# Design review: a minibinder for an NAD-dependent epimerase/dehydratase

The starting design was a 63-residue minibinder that set a strand and two helices against its target, an NAD-dependent epimerase/dehydratase family protein from Alteromonadales, and reached into it with a C-terminal tail. All structures and binding outcomes here were computed, and none was measured.

Target sequence: MLNNTGLIGSTGFVGSNICCGLENGSKLFNSKNIQEITDQKFDVLYITAIQAKKWWANQNAEEDKALIDGLFEHLETVKANKVVFISTVDVYQPPLNADEDTPSNKDIHAYGANRLYAEEKVKSLFVDVHIIRLQGLVANNLTKNIVFDLKNKNILETINPESALQWYPLSRLNRDIEKVIEHNIPLINLSVEPVKTQDIINIAPLTADEKAIVSTNPMNPAFYDVKSKYAELFDGKNGYIVSAEESLAEIQKYFKS

Starting binder: GKLEIPTKNGRVITHDNFSPEERKGFEERVAEHSKGVDLSSPEAVEALALKVLAIMREGDDSR

Here is the predicted structure of the unmutated complex.
């Protein structure tokens, strides 16, 4: 058990799901207190504060990059034996048939390009870095995405049943990170077997009236199929750490919660 | 934040957990995309609102 753990982004969606597994005495940072991190030293530092707001970043590329720079300016004097950095599979374009050995393409949408930039920044500041690229997310405190929309009856018309998306259950995250650290993995996609959105709609808690409006004015379909060369190390197969069956079961658990 | 958008026929389009930044972005996108739209048509107004919400939701299904 590590003695001095820091978590940046502790009040955010991903950060709050990490926080529940941390020891008492861990140091928690968010935008309100991040300046207090200066000169501090950690055994493990979790960095989860890079905003996951793709539409905004793509329309505000320079401001998005400035927010990233501002975060890392706070970290210039920080020491950490190990860093866990939360990134995204949206650094792959297209996000298809890619794994950790797939070369980075910096000539992509601003959201992805700026997250690649953030990955390089964290590696420039710290020696022992574990980069965790996450996919679509499921957890009880979910506040957005089509899984949230189906449970909360939100903009059901726009859901496209033909999309095939990868849904990672955040209940796994702390255990999977422990294995990443144990095996000294510098970069990993926490890959999930894709699920057709129609299969999620089929298990969603919808009334007859709600079923009548689902997918009546759909957005364009989206397709993700990012894999990991580490899948077998995590007891997965075919390049997926989490199976579609486990992913759907976690989604159904969220629908019933 | 909950966003509720009433339509002409009383149907309410909703989007839960709408931040102030997202609300501002939504209002800007509606103004931008409303040109040439027949705002007297409840179907056209509904389609506009849904299209703008879908644009602002792009990427929410990934990290």
């Amino acid at each position: 058990m590590l003695n001095n753990t820091g978590l940046i982004g502790s009040t955010g969606f991903v950060g709050s799901n990490i926080c529940c597994g941390l020891e008492n005495g861990s140091k928690l940072f968010n935008s309100k207190n991040i300046q207090e991190i200066t000169d501090q030293k950690f055994d493990v530092l979790y960095i989860t504060a890079i905003q996951a707001k793709k539409w905004w970043a793509n329309q505000n590329a320079e401001e998005d990059k400035a927010l990233i720079d501002g975060l890392f300016e706070h970290l210039e004097t920080v020491k950490a034996n190990k860093v866990v950095f939360i990134s995204t599979v949206d650094v792959y374009q297209p996000p298809l048939n890619a794994d950790e050995d797939t070369p980075s393409n910096k000539d992509i949408h601003a959201y992805g390009a700026n997250r690649l930039y953030a990955e390089e920044k964290v590696k420039s500041l710290f020696v022992d870095v574990h980069i965790i690229r996450l996919q679509g997310l499921v957890a009880n405190n979910l506040t957005k995405n089509i899984v949230f929309d189906l449970k909360n009856k939100n903009i059901l018309e726009t859901i496209n049943p033909e999309s095939a998306l990868q849904w990672y259950p955040l209940s796994r995250l702390n255990r999977d990170i422990e294995k990443v650290i144990e095996h000294n993995i510098p970069l990993i996609n926490l890959s999930v077997e894709p699920v057709k959105t129609q299969d999620i709609i089929n298990i969603a808690p919808l009334t007859a009236d709600e079923k009548a409006i689902v997918s009546t004015n759909p957005m364009n379909p989206a397709f993700y199929d990012v894999k990991s060369k580490y899948a077998e190390l995590f007891d997965g197969k075919n390049g997926y750490i989490v199976s579609a069956e486990e992913s759907l079961a976690e989604i159904q658990k969220y629908f019933k919660s | 934040g909950k966003l509720e958008i009433p339509t002409k026929n009383g149907r309410v389009i909703t989007h839960d957990n709408f931040s102030p930044e997202e609300r501002k972005g939504f209002e800007e996108r509606v103004a931008e995309h409303s040109k040439g739209v027949d705002l007297s048509s409840p179907e056209a107004v509904e389609a506009l609102a849904l299209k703008v919400l879908a644009i602002m939701r792009e990427g929410d299904d990934s990290r």

The binder's second strand lay along target I155, with binder R11 forming a salt bridge to target E157. Its first helix met target K53 and Q59, and its second rested on target W55, I155, N217 and M219. The tail ended with binder R63 in a largely nonpolar pocket lined by target V14, A52, T88, L134 and Q135. All mutations below are in the binder.

## Variant 1: R29→L + D60→N

R29, in the first helix, hydrogen-bonded to target Q59. In the tail, D60 lay against target N145 and formed a salt bridge with target K144. The variant scored above the starting design and was kept.

L29 packed against target Q59, while N60 stayed against K144 without the salt bridge. The binder shifted, bringing its L50 onto target I155 but losing the strand's backbone hydrogen bond there. Nonpolar packing may suit position 29, though neither mutation was tested alone.

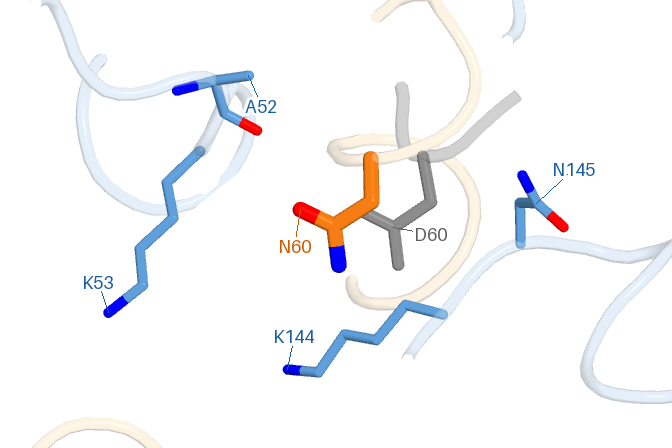
D60→N, with the old side chain in gray, the new one in orange, and target A52, K53, K144 and N145 in blue. Here and below, any dashes link polar atoms that lie close in one sampled model; only those that persist from model to model count as bonds in the text.

## Variant 2: R57→Q + N60→D + R63→H

R57, in the second helix, formed a salt bridge with target D149, hydrogen-bonded to T158 and touched N145, I146 and I155. Binder N60 rested on target K144, and R63 now lay against target I86, L134 and L137. This combination scored above variant 1 and replaced it.

Q57 hydrogen-bonded to target D149, stayed on I155 and made a backbone hydrogen bond with N145, suggesting that a neutral amide could serve here. The restored D60 made only glancing contacts, and H63 moved to target L165, W167 and Y224. The gain cannot be assigned to any one mutation.

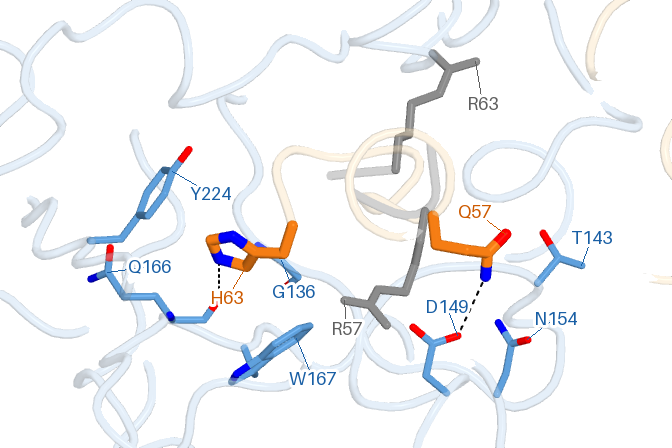
R63→H and R57→Q near target D149, Q166, W167 and Y224, with the old binder overlaid on the new pose.

## Variant 3: I55→L + M56→K + E58→Q

In the second helix, I55 grazed target W55 and M219, and M56 packed against target W55. Just beyond, E58 brushed target K54 and K144. The result scored far below variant 2.

The pose changed, leaving L55 without a steady partner, K56 on target W55 and Q58 on target M219. Charged lysine may be a poorer neighbor for that tryptophan than methionine was. The loss of binder Q57's backbone bond to target N145 may also have mattered.

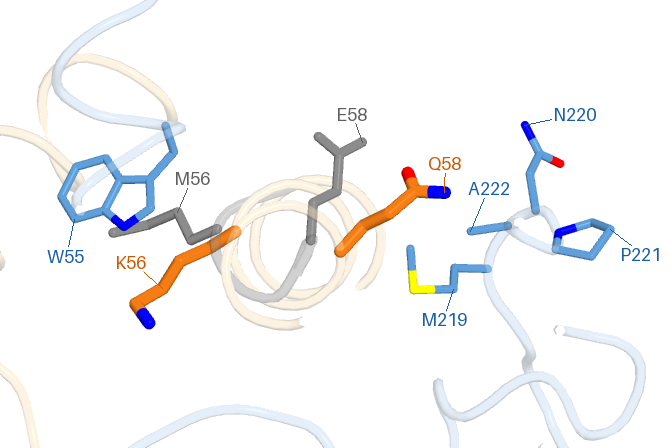
E58→Q and M56→K near target W55 and M219, with the old binder overlaid on the new pose.

## Variant 4: R11→N + H63→W

R11 supplied the strand's salt bridge to target E157. H63 sat against target L165, W167 and Y224 and hydrogen-bonded to the backbone of Q166. The pair scored below variant 2, which remained the best design so far.

N11 made no lasting contact, probably being too short and lacking the charge to pair with target E157. The bulky W63 moved to another patch, around target I8, G9 and N30. Either change could explain the decline.

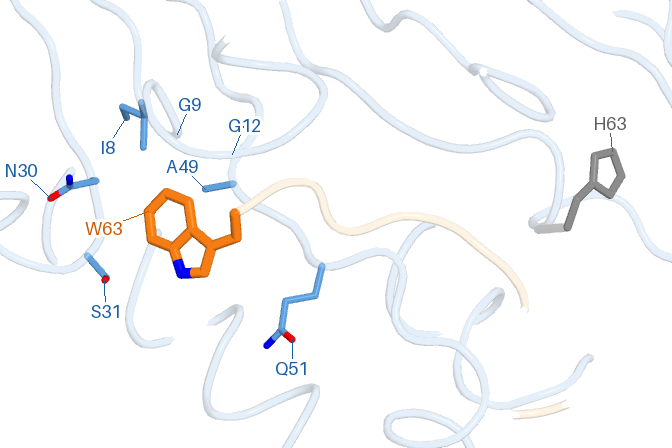
H63→W near target I8, G9, N30, S31 and A49, with the old binder overlaid on the new pose.

## Variant 5: D61→G

D61, midway along the tail, lay against target Q135. With glycine there, the design scored above variant 2 and was carried forward.

The binder resettled, and the backbone of G61 hydrogen-bonded to target D90. Binder D60 gained a hydrogen bond to target T88, though it also approached the like charge of D90. Glycine probably let the tail bend and sit closer, while removing a negative charge from this region.

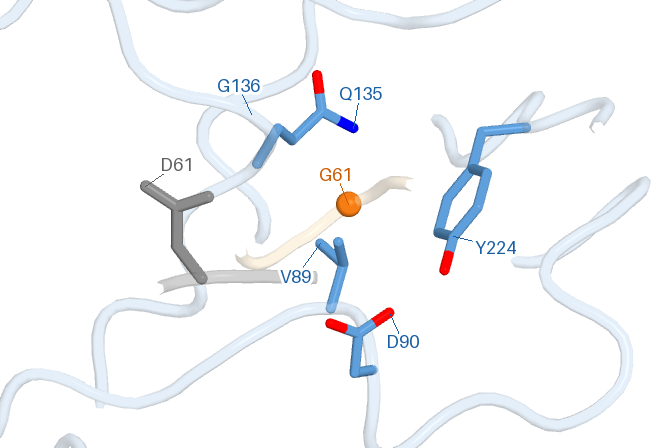
D61→G near target D90, Q135 and Y224, with the old binder overlaid on the new pose.

## Variant 6: H63→F

In the rearranged tail, H63 only skimmed target N220, A222 and Y224. Phenylalanine scored about level with variant 5 and was not kept.

F63 packed against target Y224, but this aromatic contact apparently added little.

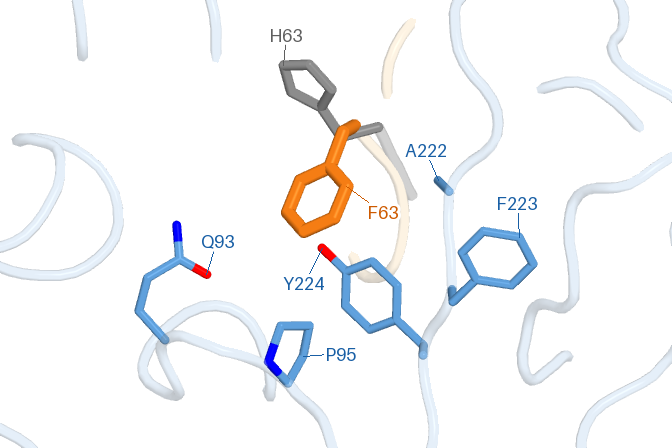
H63→F beside target A222, F223 and Y224.

## Variant 7: E22→Y + E58→T

Both glutamates made only light contact, E22 of the first helix with target W55, and E58 with target K54, K144 and M219. Replacing them gave a design that scored far below variant 5.

Y22 still only grazed target W55, and T58 brushed target N145, I146, D149 and I155. These contacts do not explain so large a drop.

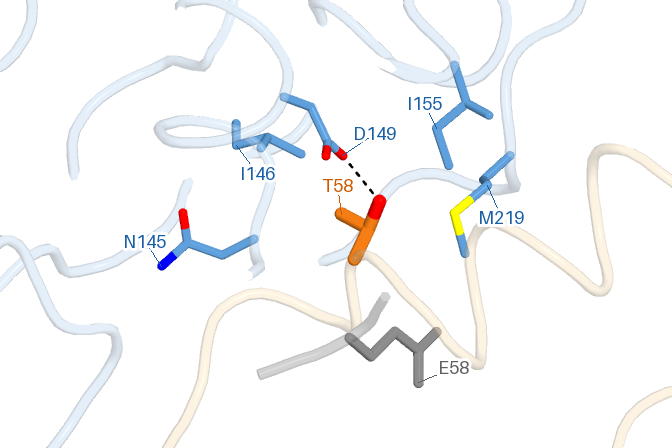
E58→T near target N145, I146, D149 and I155.

## Variant 8: I13→L + S62→P + H63→F

I13, in the second strand, lightly touched target I155 and E157. S62 made backbone hydrogen bonds to target K54 and Y224, and H63 lay loosely near target Y224. The variant scored below variant 5.

Neither L13 nor P62 held a steady contact, and binder D60 left target Y111. F63 reached target V14, A52 and L137 in the pocket. Proline's restricted backbone and the lost hydrogen bonds may have outweighed that packing.

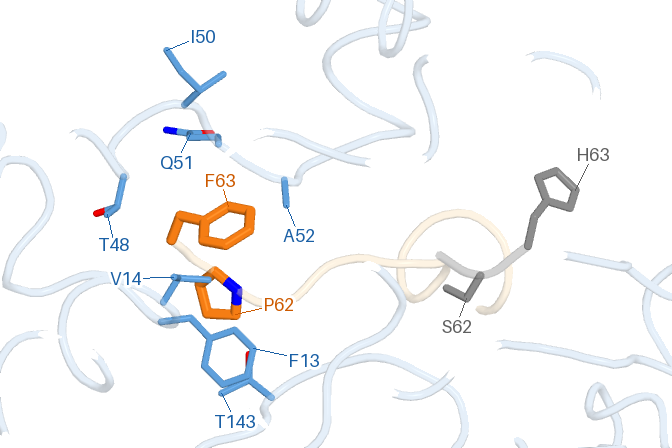
H63→F and S62→P near target F13, V14 and A52, with the old binder overlaid on the new pose.

## Variant 9: A54→V + Q57→K

A54, in the second helix, sat against target T158 and M219. Q57 touched target K144 and I155 and hydrogen-bonded to N145 and D149. Against variant 5, this pair scored far below.

V54 kept alanine's partners, but K57 lost target D149 and I155, despite a charge that might have suited the aspartate. The binder shifted, and its L50 left target E157 and N217. Valine's extra bulk may have displaced the helix, although lysine could equally be responsible.

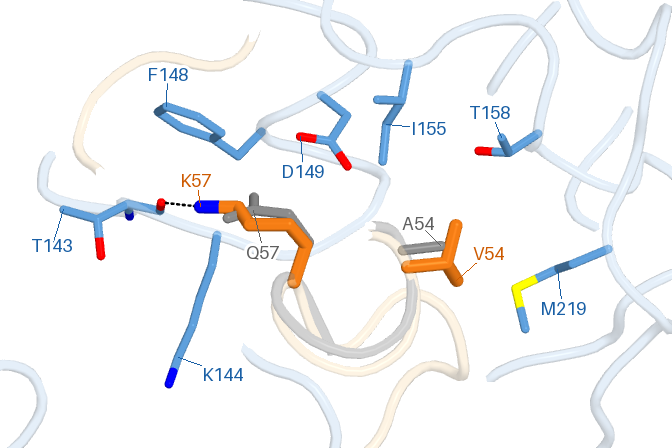
Q57→K and A54→V with target K144, D149, I155, T158 and M219.

## Variant 10: E22→Q + L50→D + G61→D

E22 grazed target W55, L50 of the second helix packed against target E157, T158 and N217, and G61 bonded through its backbone to target D90. Together the mutations scored below variant 5.

In an altered pose, Q22 reached target K144, F148, D149 and N154, while binder E21 lost target W56. D50 made little contact, and D61 moved to target L165 and Y224. Both aspartates replaced residues that had lain beside acidic target side chains, so repulsion is a plausible cause.

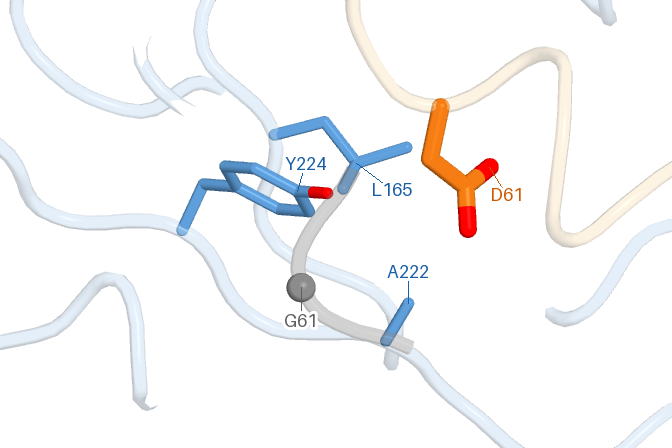
G61→D near target L165, A222 and Y224, with the old binder overlaid on the new pose.

## Variant 11: L29→M

L29 rested on target W55 and Q59. Methionine scored about the same as variant 5, so leucine stayed.

M29 touched the same residues, and binder G59 gained a backbone hydrogen bond to target K54. The site appeared to accept either nonpolar side chain.

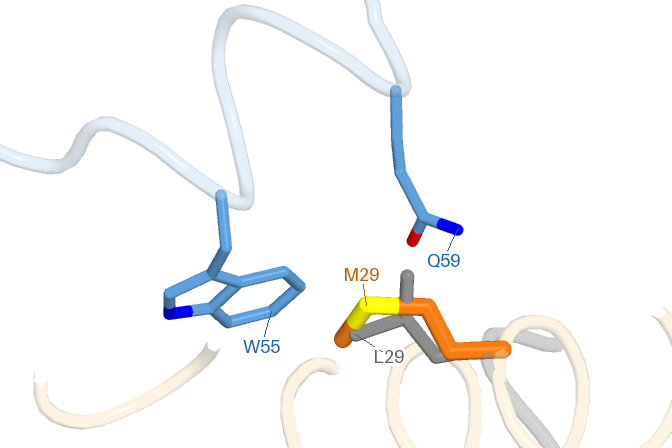
L29→M beside target W55 and Q59.

## Variant 12: G25→L

G25, in the first helix, made slight contact with target W55 and Q59. This single mutation scored far below variant 5.

L25 packed against target W55, W56 and Q59, but binder E21 lost target W56 and binder L29 lost target W55. Leucine probably acted as a wedge where glycine had let the helix lie close, gaining contacts at its neighbors' expense.

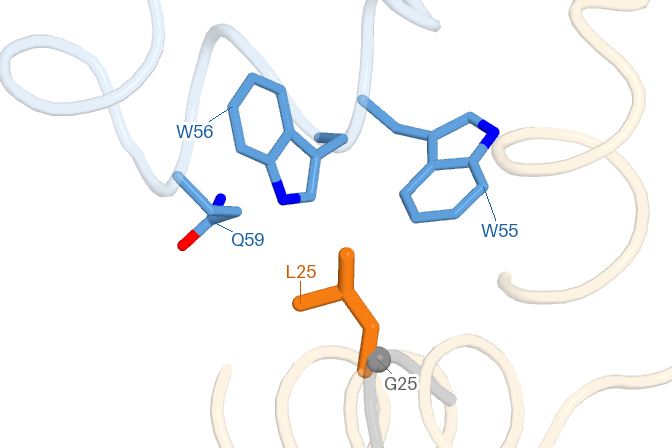
G25→L beside target W55, W56 and Q59.

## Variant 13: G61→V

G61 held the tail to target D90 through a backbone hydrogen bond. The valine design scored below variant 5.

V61 touched target Q135, G136 and Y224, but the bond to D90 disappeared. Binder D60 also lost target Y111, and binder S62 lost its bond to target K54. Since aspartate had also fared worse than glycine, the tail probably benefited from glycine's small size and flexibility.

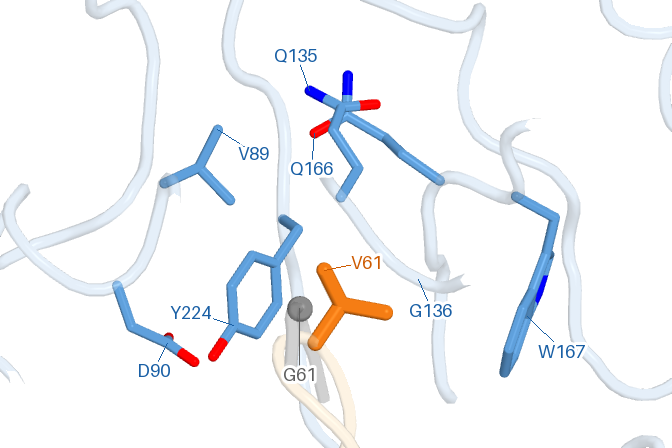
G61→V among target D90, Q135, G136 and Y224.

## Variant 14: H15→D + E27→D + E58→D + H63→F

H15, in a loop, and E27, in the first helix, had no steady target partners. E58 brushed target K54, K144 and M219, and H63 skimmed target N220, A222 and Y224. The combination scored above variant 5 and became the best design so far.

The pose shifted, and D58 formed a salt bridge with target K144, as did binder D60 with target K54. F63 settled among target V14, A52, I86, T88, L134, Q135 and L137, with backbone hydrogen bonds to T88 and Y111. Binder D15 and D27 remained outside the interface. Burying the ring and pairing the charges plausibly helped, but H63→F alone had changed little, so any benefit from it seems to have depended on the other mutations.

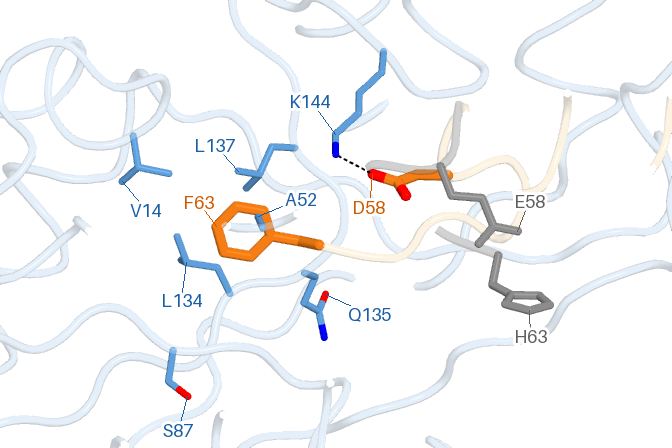
H63→F and E58→D near target V14, A52, L134, L137 and K144, with the old binder overlaid on the new pose.

## Variant 15: E46→A + A54→V

Along the second helix, E46 grazed target N217, and A54 rested on target T158 and M219. This design scored below variant 14.

A46 had no steady contact, and V54 kept the same partners. Binder L50 lost target N217 and binder Q57 lost target I155, just as in variant 9. The repeat suggests that valine crowded this helix face, though it was never tested alone.

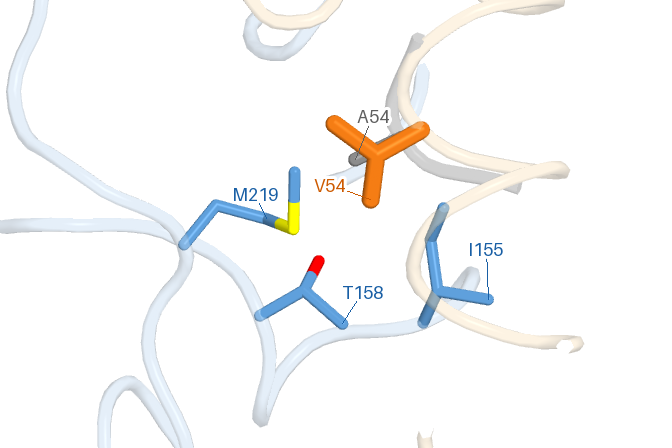
A54→V beside target I155, T158 and M219.

## Variant 16: N9→D + R11→A + E21→A + L53→E

N9, in a loop, brushed target E157 and I213, and R11 paired with target E157. E21, in the first helix, formed a salt bridge with target K53 and hydrogen-bonded to W56. L53, in the second, lay on target I155. The variant scored far below variant 14.

D9 and A11 had no steady partners, while A21 stayed on target W56. Both salt bridges were gone, although binder E22 took over target K53. E53 placed a charge against the nonpolar target I155. Lost charge pairs and the cost of partly burying a carboxylate may both have contributed.

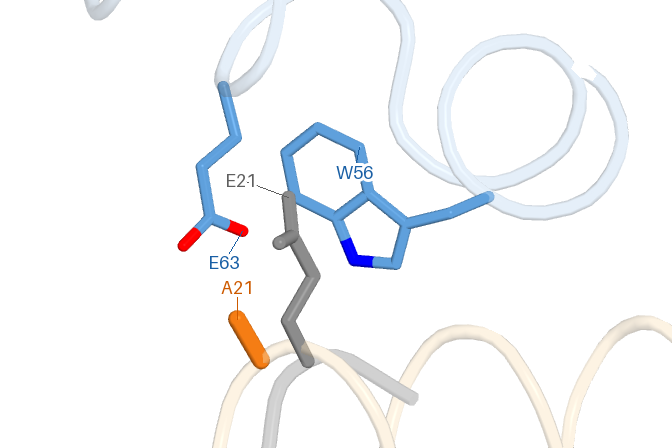
E21→A near target W56 and E63, with the old binder overlaid on the new pose.

## The final design and what this target favors

Variant 14 was the best overall. It scored far above the starting design, and its interface was predicted with confidence. Its net mutations were H15→D + E27→D + R29→L + R57→Q + E58→D + D61→G + R63→F.

Final binder: GKLEIPTKNGRVITDDNFSPEERKGFDELVAEHSKGVDLSSPEAVEALALKVLAIMQDGDGSF

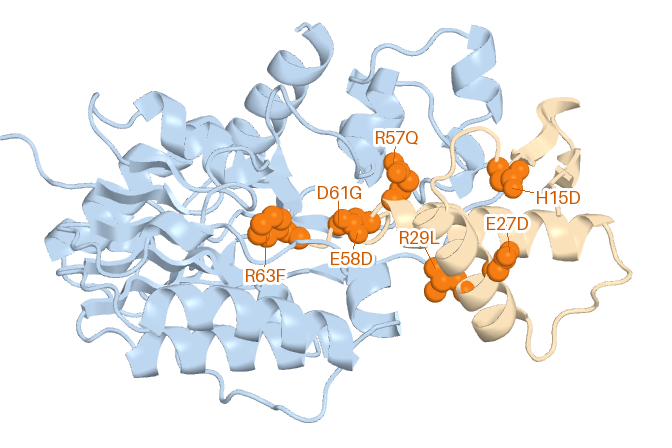
The final complex, with the target in pale blue, the binder in pale orange and side chains that differ from the start as orange spheres.

The predictions favor helices that lie close to the target. Around target W55 and Q59, that means glycine at binder position 25, leucine or methionine at 29, and methionine at 56. Across target I155, T158, N217 and M219, they favor leucines at binder positions 50 and 53 beside a small alanine at 54. Glutamine at 57 adds hydrogen bonds to target N145 and D149.

Around this packing, they favor complementary charges: binder R11, E21, D58 and D60 opposite target E157, K53, K144 and K54, respectively. In the tail, they favor glycine at 61 and phenylalanine at 63, provided the rest of the design lets the ring settle into the nonpolar pocket.

Single mutations give the firmest warnings, against bulk at binder positions 25 and 61. Combined mutations suggest, less certainly, avoiding charges at 50, 53 and 56, valine at 54, lysine at 57, proline at 62, tryptophan at 63, and removal of the salt bridges at 11 and 21.